Mutating a minibinder against a Streptomyces BON domain-containing protein

Target, the BON domain-containing protein from Streptomyces (possibly a single domain of it): MPAPNSAPRIVSRADLLKVFLRTDEELATEIRRTVVERLFPLSHEAVKVTVTEGIATLTGQVRDSHLLGMAERLTHSVEGIVQVHCQLETPTSP

Starting binder: SNFPSAYLYRYLAAGYGDTREGLLANAEAVLDDFEEEFGASPEERERLRRRLLAIIDDIMRRRAQ

Predicted complex (target, then binder):
Amino acid sequence: MPAPNSAPRIVSRADLLKVFLRTDEELATEIRRTVVERLFPLSHEAVKVTVTEGIATLTGQVRDSHLLGMAERLTHSVEGIVQVHCQLETPTSP
Amino acid sequence: SNFPSAYLYRYLAAGYGDTREGLLANAEAVLDDFEEEFGASPEERERLRRRLLAIIDDIMRRRAQ
């Protein structure tokens, strides 16, 4: 019988650390593709993404304030991102 | 989900993680394990160190808010 510790491991400490070896450009590309293009498909060029040492900054103007929270949350979900500075602005706010 | 970042935050903050010195000590332990377990090159170790320092700075910044 295999040892209990031979069961599938979800994540090891070493596996977690490898995710932080992803380059900033690799992370920025993923954010543009998986977050910005999905949330702002017609205006994704108005959103600028920069990543420095795993810290993502989103700048630009978007029309719908409802999407700001989701943009921030989805960016946080990119493995290797350590923090998000969502600086997107919306011109329409009551 | 970004489980790696959440797990690492928890690991760094464990034990003596109340101060910047404690967080740094935990980060050195992570780096030592990474190097020993996977034979990380000096460049890989340095890249991970920069990411751990960014996480520590973020933890301290959040605590100051």
């Amino acid at each position: 019988m295999p040892a209990p510790n031979s069961a599938p491991r979800i994540v090891s400490r070493a596996d977690l650390l490898k995710v932080f070896l992803r380059t900033d450009e690799e992370l920025a590309t993923e954010i543009r593709r998986t977050v910005v293009e999905r949330l702002f498909p017609l205006s994704h060029e108005a959103v600028k993404v920069t990543v420095t040492e795993g810290i993502a900054t989103l700048t630009g103007q978007v029309r719908d304030s409802h999407l700001l929270g989701m943009a921030e949350r989805l960016t946080h979900s990119v493995e290797g991102i350590v923090q998000v500075h969502c600086q997107l602005e919306t011109p329409t706010s009551p | 989900s970004n489980f790696p970042s959440a797990y690492l935050y928890r690991y760094l903050a464990a034990g003596y993680g109340d101060t910047r010195e404690g967080l740094l000590a935990n980060a050195e332990a992570v780096l030592d394990d990474f190097e020993e377990e996977f034979g990380a090159s000096p460049e890989e170790r340095e890249r991970l160190r920069r990411r751990l320092l960014a996480i520590i700075d973020d933890i301290m910044r959040r605590r100051a808010q």

Every structure and every effect on binding described here is predicted by computation, not measured.

Round 1. R50Y replaces Arg50, in the binder's third helix, which lies against target Glu53 and forms a salt bridge with it. Computed binding goes down relative to the starting design, which remains the baseline. The variant cannot be placed reliably on the target, so the contacts of Tyr50 are unknown. Tyrosine has no positive charge, and losing the pairing with Glu53 is a plausible cause.

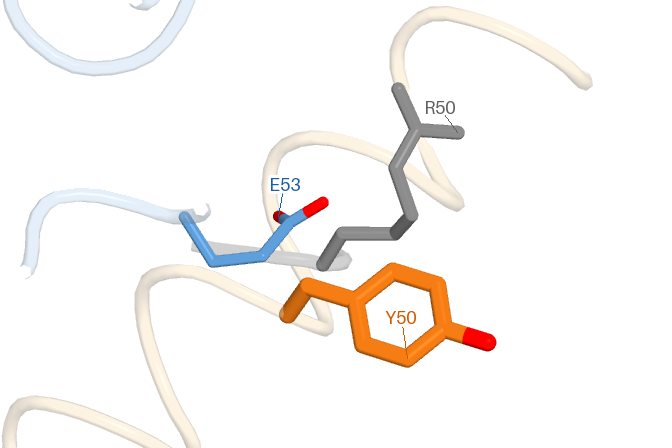
R50Y beside target Glu53, with the old side chain in gray, the new one in orange and the target in blue. Only one of the repeated predictions is pictured each time, with dashes for its possible hydrogen bonds; the text follows the consensus of the predictions, so the two can differ.

Round 2. D58N changes Asp58, farther along the same helix, which rests against Gln83 on a target strand. Computed binding goes down, and the mutation is dropped. Again the placement of the binder is uncertain. Asparagine keeps the size of aspartate but loses its charge, so a carboxylate may be the better partner for the amide of Gln83.

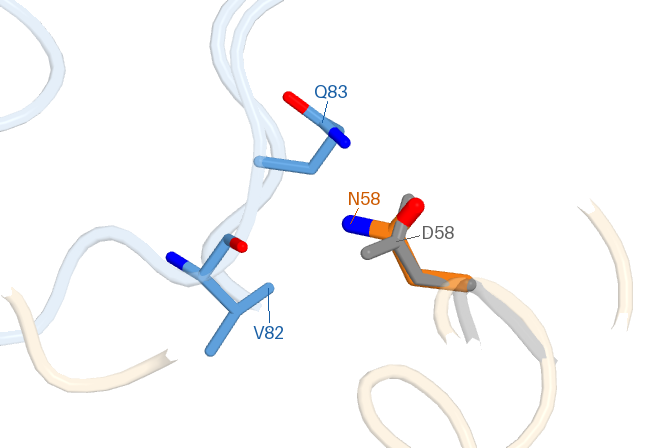
D58N near target Val82 and Gln83, with the variant laid onto the earlier design's pose.

Round 3. P4A/R47T alters two helices. Pro4, in the binder's first helix, contacts target Leu16, Val19, Phe20 and Glu79, while Arg47, in the third, lies on target Leu21 and hydrogen-bonds to its backbone. Computed binding goes up, and the double mutant becomes the baseline. Ala4 keeps only Leu16 and Val19, and Thr47 just grazes Phe20. In the second helix, binder Val30 now reaches target Arg13 and binder Phe34 reaches target Ala14 and Lys18, although binder Asp33 loses its salt bridge to Arg13. The smaller side chains may let the binder settle differently, but this round cannot divide the credit between them.

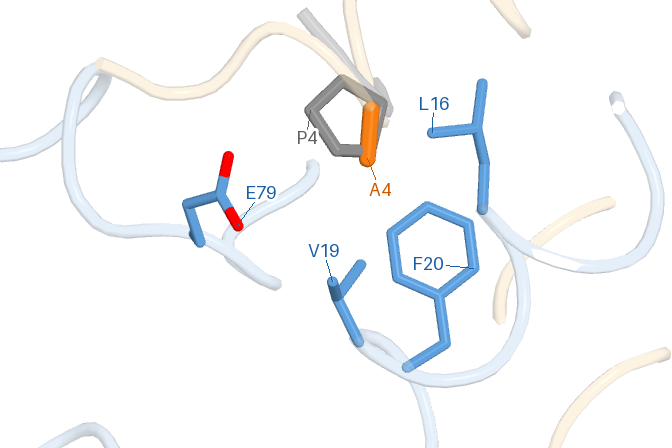
P4A with target Leu16, Val19, Phe20 and Glu79.

Round 4. A54V enlarges Ala54, in the binder's third helix, which in the current baseline only brushes target Val82. Computed binding goes up, so the mutation is carried forward. Val54 sits against both Ile55 and Val82 of the target. Its branched, nonpolar side chain probably covers a hydrophobic patch that alanine is too short to fill.

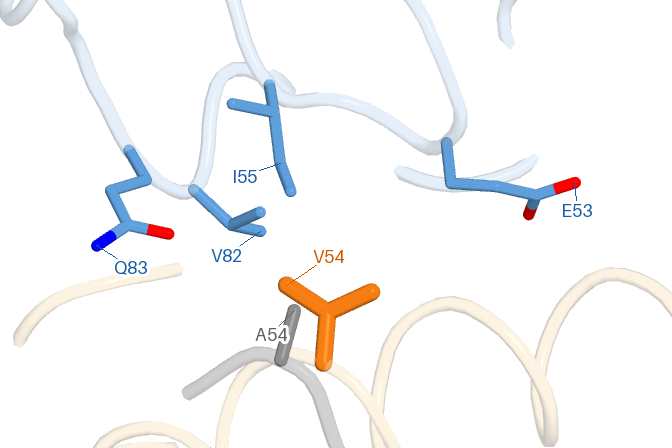
A54V with target Glu53, Ile55, Val82 and Gln83.

Round 5. T47R restores the original arginine in place of binder Thr47, which makes only glancing contact with target Phe20. Computed binding goes down sharply, and threonine stays. Arg47 recovers its packing and backbone hydrogen bond with target Leu21. Meanwhile binder Phe3 and Leu8 come off target Leu16, and binder Ser5 loses its hydrogen bond to the backbone of target Ile81. In this sequence, the local gain appears to come with a poorer fit of the first helix.

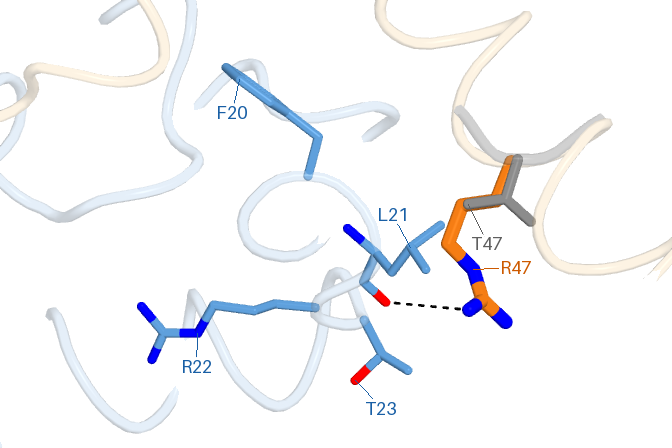
T47R with target Phe20, Leu21, Arg22 and Thr23.

Round 6. F38E puts an acid in place of Phe38, in the binder's second helix, whose ring touches target Arg9, Ala14, Asp15 and Lys18. Computed binding goes down, leaving the baseline as it is. Glu38 keeps Ala14 and forms a salt bridge with Lys18, but no longer reaches Arg9 or Asp15, and binder Val30 slips off Ala14. An exposed charge pair probably does not repay the loss of the ring's broad packing surface.

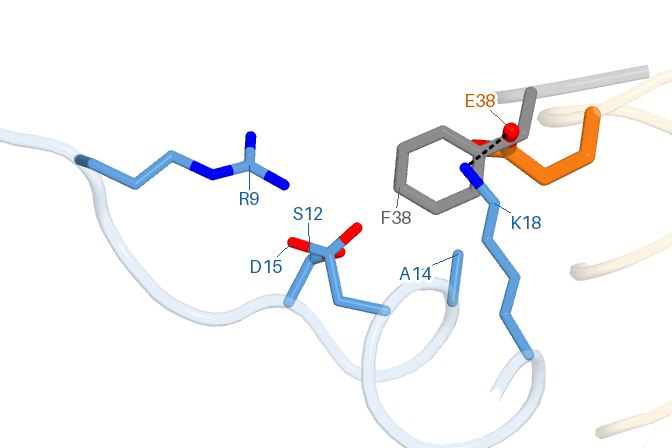
F38E with target Arg9, Ser12, Ala14, Asp15 and Lys18.

Round 7. E37V changes the neighboring binder residue, Glu37, which hydrogen-bonds to target Ser12. The result is that computed binding goes down steeply, and the variant is set aside. Val37 makes no lasting contact with the target. Binder Phe3 and Leu8 again leave target Leu16, and new hydrogen bonds from the first helix to target Glu79 and Val82 do not compensate. The likely problem is that valine's side chain cannot accept a hydrogen bond from Ser12; it is also less suited to a helix than glutamate.

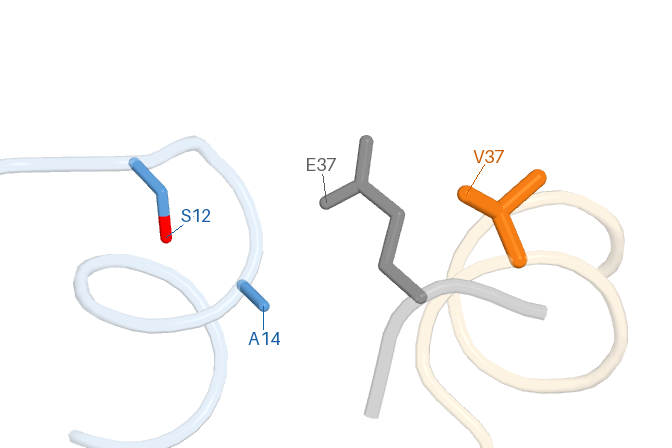
E37V with target Ser12 and Ala14.

Round 8. Y16P/N26L changes binder Tyr16, in a loop, and Asn26, in the second helix, neither of which is in consistent contact with the target. Computed binding goes down by a wide margin, and both are discarded. The new residues also stay clear of the target, but binder Tyr11 and Val30 lose hold of target Arg13. The effect is presumably indirect. Proline restricts the backbone and could reshape the loop, though the two mutations cannot be separated here.

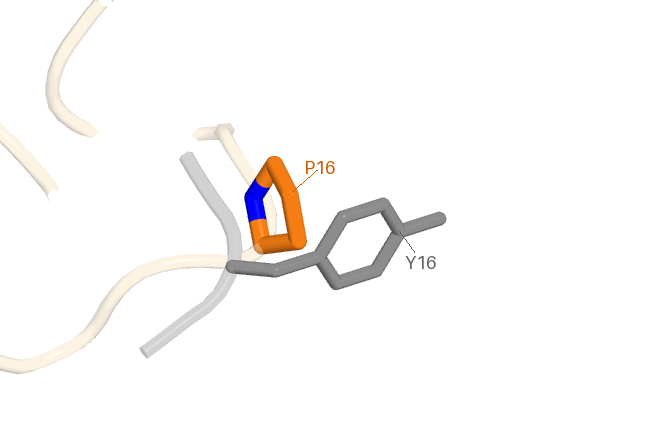
Y16P, with the old binder laid onto the new pose and no target residue near enough to draw.

Round 9. V30E/R51I adds one charge to the binder and removes another. Val30 contacts target Arg13, Ala14 and Leu17, while Arg51 lies along target Phe20 and Glu53 and forms salt bridges with Asp24 and Glu53. Computed binding goes down sharply, so the baseline holds. Glu30 pairs with Arg13 but gives up Ala14 and Leu17. Ile51 adds contact with target Val82 but cannot make salt bridges, and binder Glu37 ends up near the like-charged target Asp15. Either mutation could be responsible, since one sacrifices nonpolar packing and the other leaves target acids without their partner.

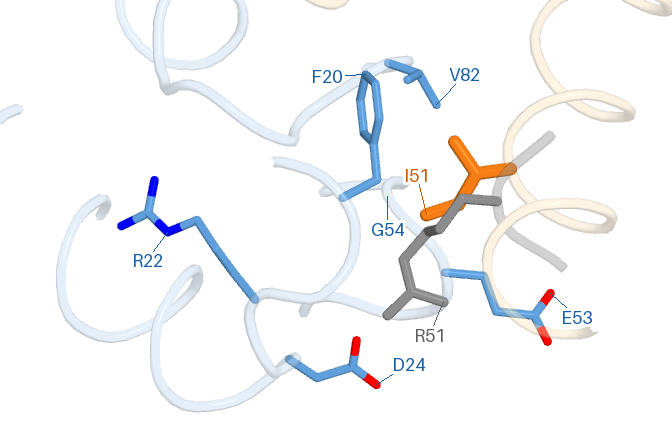
R51I with target Phe20, Asp24, Glu53 and Val82.

Round 10. Y7F removes the hydroxyl from Tyr7, in the binder's first helix, which rests on target Arg13 and Leu16. Computed binding goes down a long way, and tyrosine is retained. Phe7 touches the same residues, so its own contacts do not explain the result. Nearby, binder Asn2 loses its packing on target Val78, binder Phe3 leaves target Leu16, and binder Ser5 loses its hydrogen bond to target Ile81. The hydroxyl may help position this end of the binder indirectly.

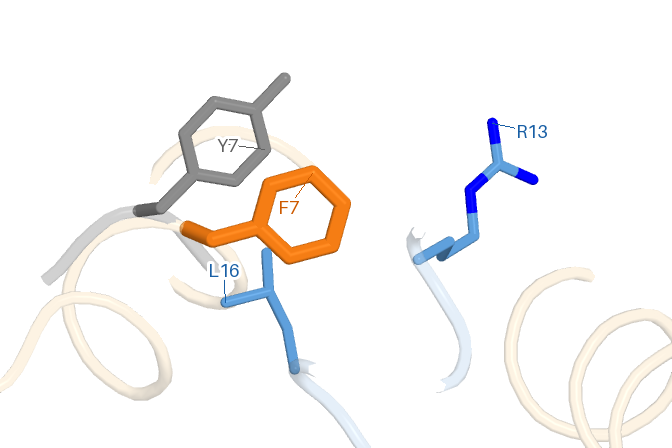
Y7F with target Arg13 and Leu16.

Round 11. D33E/R51Q lengthens binder Asp33, which only skims target Ala14, and neutralizes binder Arg51, the partner of target Phe20, Asp24 and Glu53. Computed binding goes down heavily, and the pair is rejected. No dependable arrangement of the complex emerges. This round and round 9 both remove the positive charge facing Asp24 and Glu53, which suggests that it matters, although each includes a second mutation.

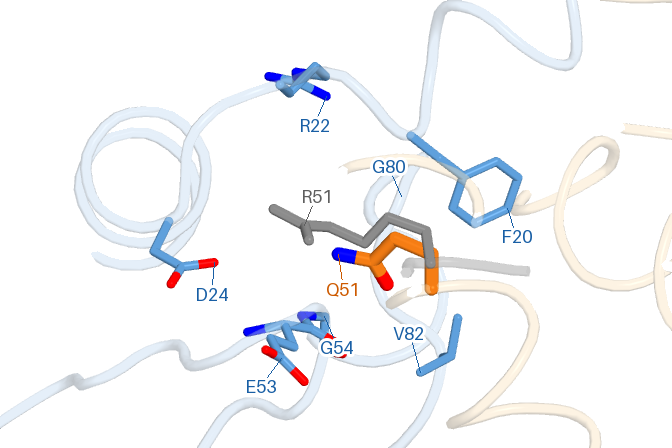
R51Q with target Phe20, Asp24, Glu53 and Val82.

Round 12. E44M replaces Glu44, early in the binder's third helix, which lies against target Leu21. Computed binding goes up, and Met44 joins the baseline. It touches the same leucine, and nothing else changes notably. The gain probably comes from better matched chemistry, as a flexible nonpolar side chain can cover leucine without bringing a charge up against it.

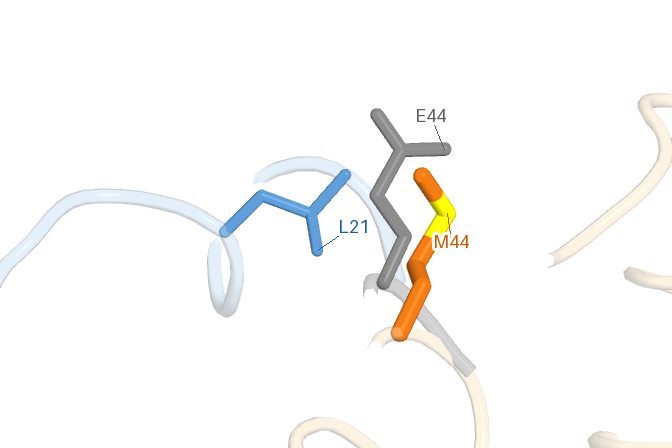
E44M beside target Leu21.

Round 13. Y11F/E37S changes binder Tyr11, which contacts target Arg13, and binder Glu37, the hydrogen-bond partner of target Ser12. With both in place computed binding goes down sharply, and neither is kept. Phe11 still lies on Arg13, but Ser37 hardly reaches target Ala14 and makes no bond to Ser12. Binder Asp33 regains its salt bridge to Arg13, while binder Asn2 loses its hydrogen bond to target Gly80. Together with round 7, this suggests that position 37 needs reach as well as polarity, though Y11F may contribute.

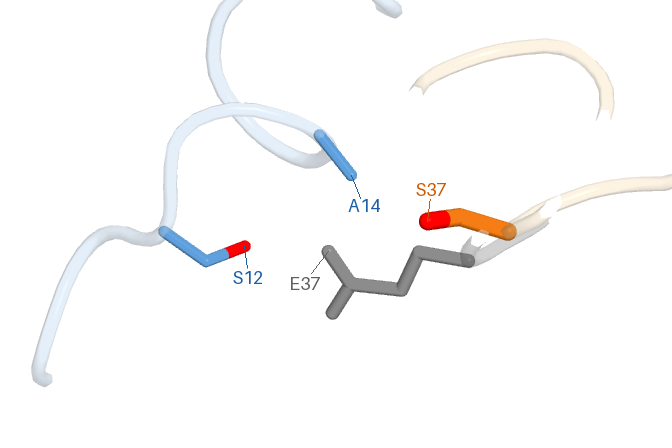
E37S with target Ser12 and Ala14.

Round 14. N2T/D58N mutates both ends of the binder. Asn2 hydrogen-bonds to the backbone of target His76, Val78, Gly80 and Ile81, makes a backbone-to-backbone bond with Ser77, and packs along Ser77 to Glu79. Asp58 now only brushes target Gln83. Computed binding goes down steeply, and the baseline is unchanged. Thr2 keeps nothing but packing on Glu79, binder Ser5 loses its bond to Ile81, and Asn58 stays at the fringe of target Val82 and Gln83. The lost network is the likeliest cause, since threonine lacks asparagine's amide, but D58N is also unfavorable alone in round 2.

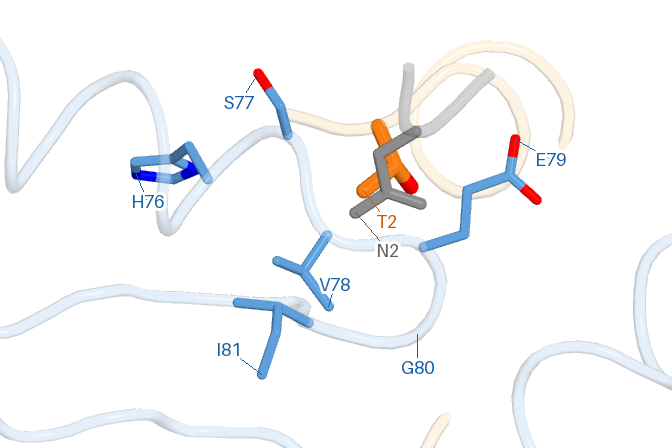
N2T with target His76, Ser77, Val78, Glu79, Gly80 and Ile81.

Round 15. T47R returns, now on a baseline containing Met44, where binder Thr47 still only grazes target Phe20. Computed binding is essentially unchanged, and threonine stays. Arg47 makes the same contacts with target Leu21 as in round 5, this time without disturbing the first helix. The baselines differ only at position 44, about a helical turn away, so the effect of arginine may depend on that neighbor. Its extra contacts bring no predicted benefit in either setting.

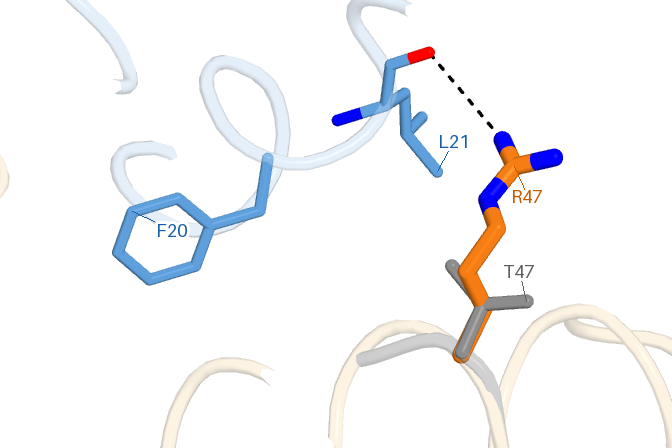
T47R with target Phe20 and Leu21.

Round 16. S5T/D58E slightly enlarges two binder residues. Ser5 hydrogen-bonds to the backbone of target Ile81, and Asp58 is only just in touch with target Gln83. Computed binding goes up, and both mutations enter the baseline. Thr5 trades the Ile81 bond for packing on target Val82, Glu58 hydrogen-bonds to Gln83, and binder Tyr9 gains a bond to the backbone of Val82. Threonine's methyl group plausibly suits the nonpolar valine, and glutamate's added length plausibly brings the carboxylate within range. Neither is tested alone, so the gain belongs to the pair.

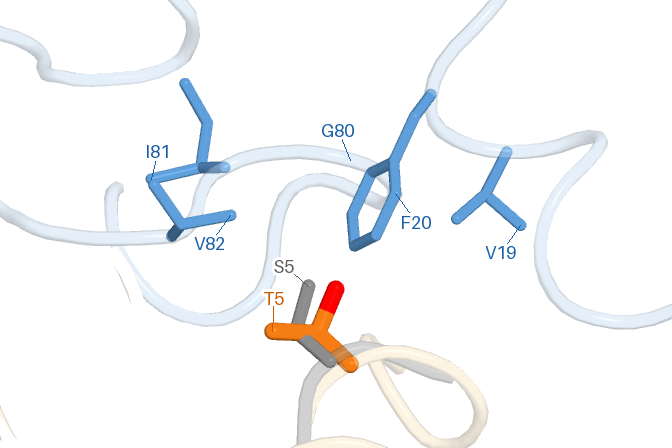
S5T with target Val19, Phe20, Gly80, Ile81 and Val82.

Round 17. L8I changes the branching of Leu8, in the binder's first helix, which packs against target Leu16, Leu17 and Phe20. Computed binding stays about level, and leucine is kept. Ile8 holds Leu17 and Phe20 but loses Leu16, while binder Thr5 gains contact with Phe20. This hydrophobic patch seems to tolerate either shape.

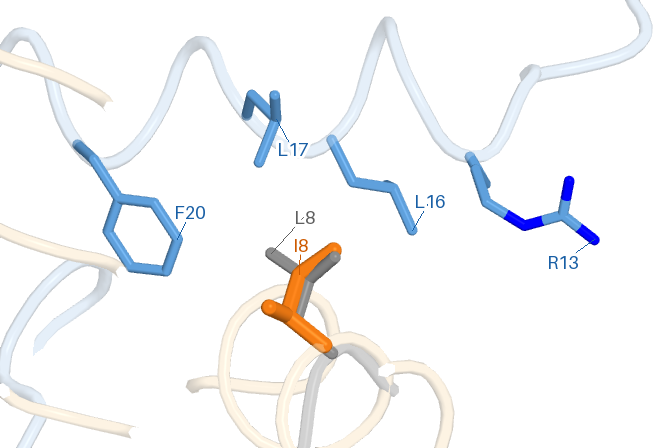
L8I with target Arg13, Leu16, Leu17 and Phe20.

The best design overall is the baseline from round 16, carrying P4A/S5T/E44M/R47T/A54V/D58E. Its computed binding is far above that of the starting design, and its interface is predicted with confidence.

Final binder: SNFATAYLYRYLAAGYGDTREGLLANAEAVLDDFEEEFGASPEMRETLRRRLLVIIDEIMRRRAQ

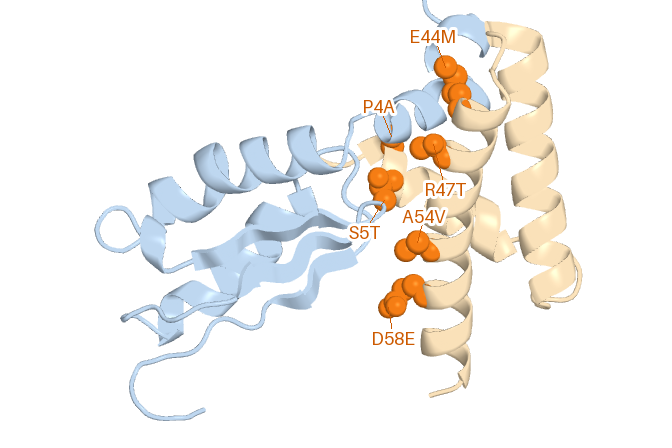
The whole final complex, with the target in pale blue, the binder in pale orange and the side chains that differ from the start as orange spheres.

The predictions favor a binder that covers the target's helical patch of Leu16, Leu17, Val19, Phe20 and Leu21 with nonpolar side chains. Binder Ala4, Leu8, Phe34, Leu48, Leu52 and Ile55 supply that surface, with isoleucine tolerated at position 8 and methionine preferred to glutamate at 44. Target Ile55 and Val82 favor valine over alanine at binder position 54. Around target Arg13, Ala14 and Lys18, the preferred design keeps Tyr7, Tyr11, Val30 and Phe38.

At the edges, the predictions favor polar groups with the right reach: binder Asn2 for the target backbone from His76 to Ile81, Glu37 for target Ser12, Arg50 for target Glu53 and Arg51 for target Asp24. Binder Glu58, facing target Gln83, and Thr5, on target Val82, are supported as a pair. The computed results argue against shortening or neutralizing those polar anchors, trading packing for an exposed salt bridge, removing the hydroxyl of binder Tyr7, or restoring arginine at position 47. They also advise caution with binder residues that never touch the target.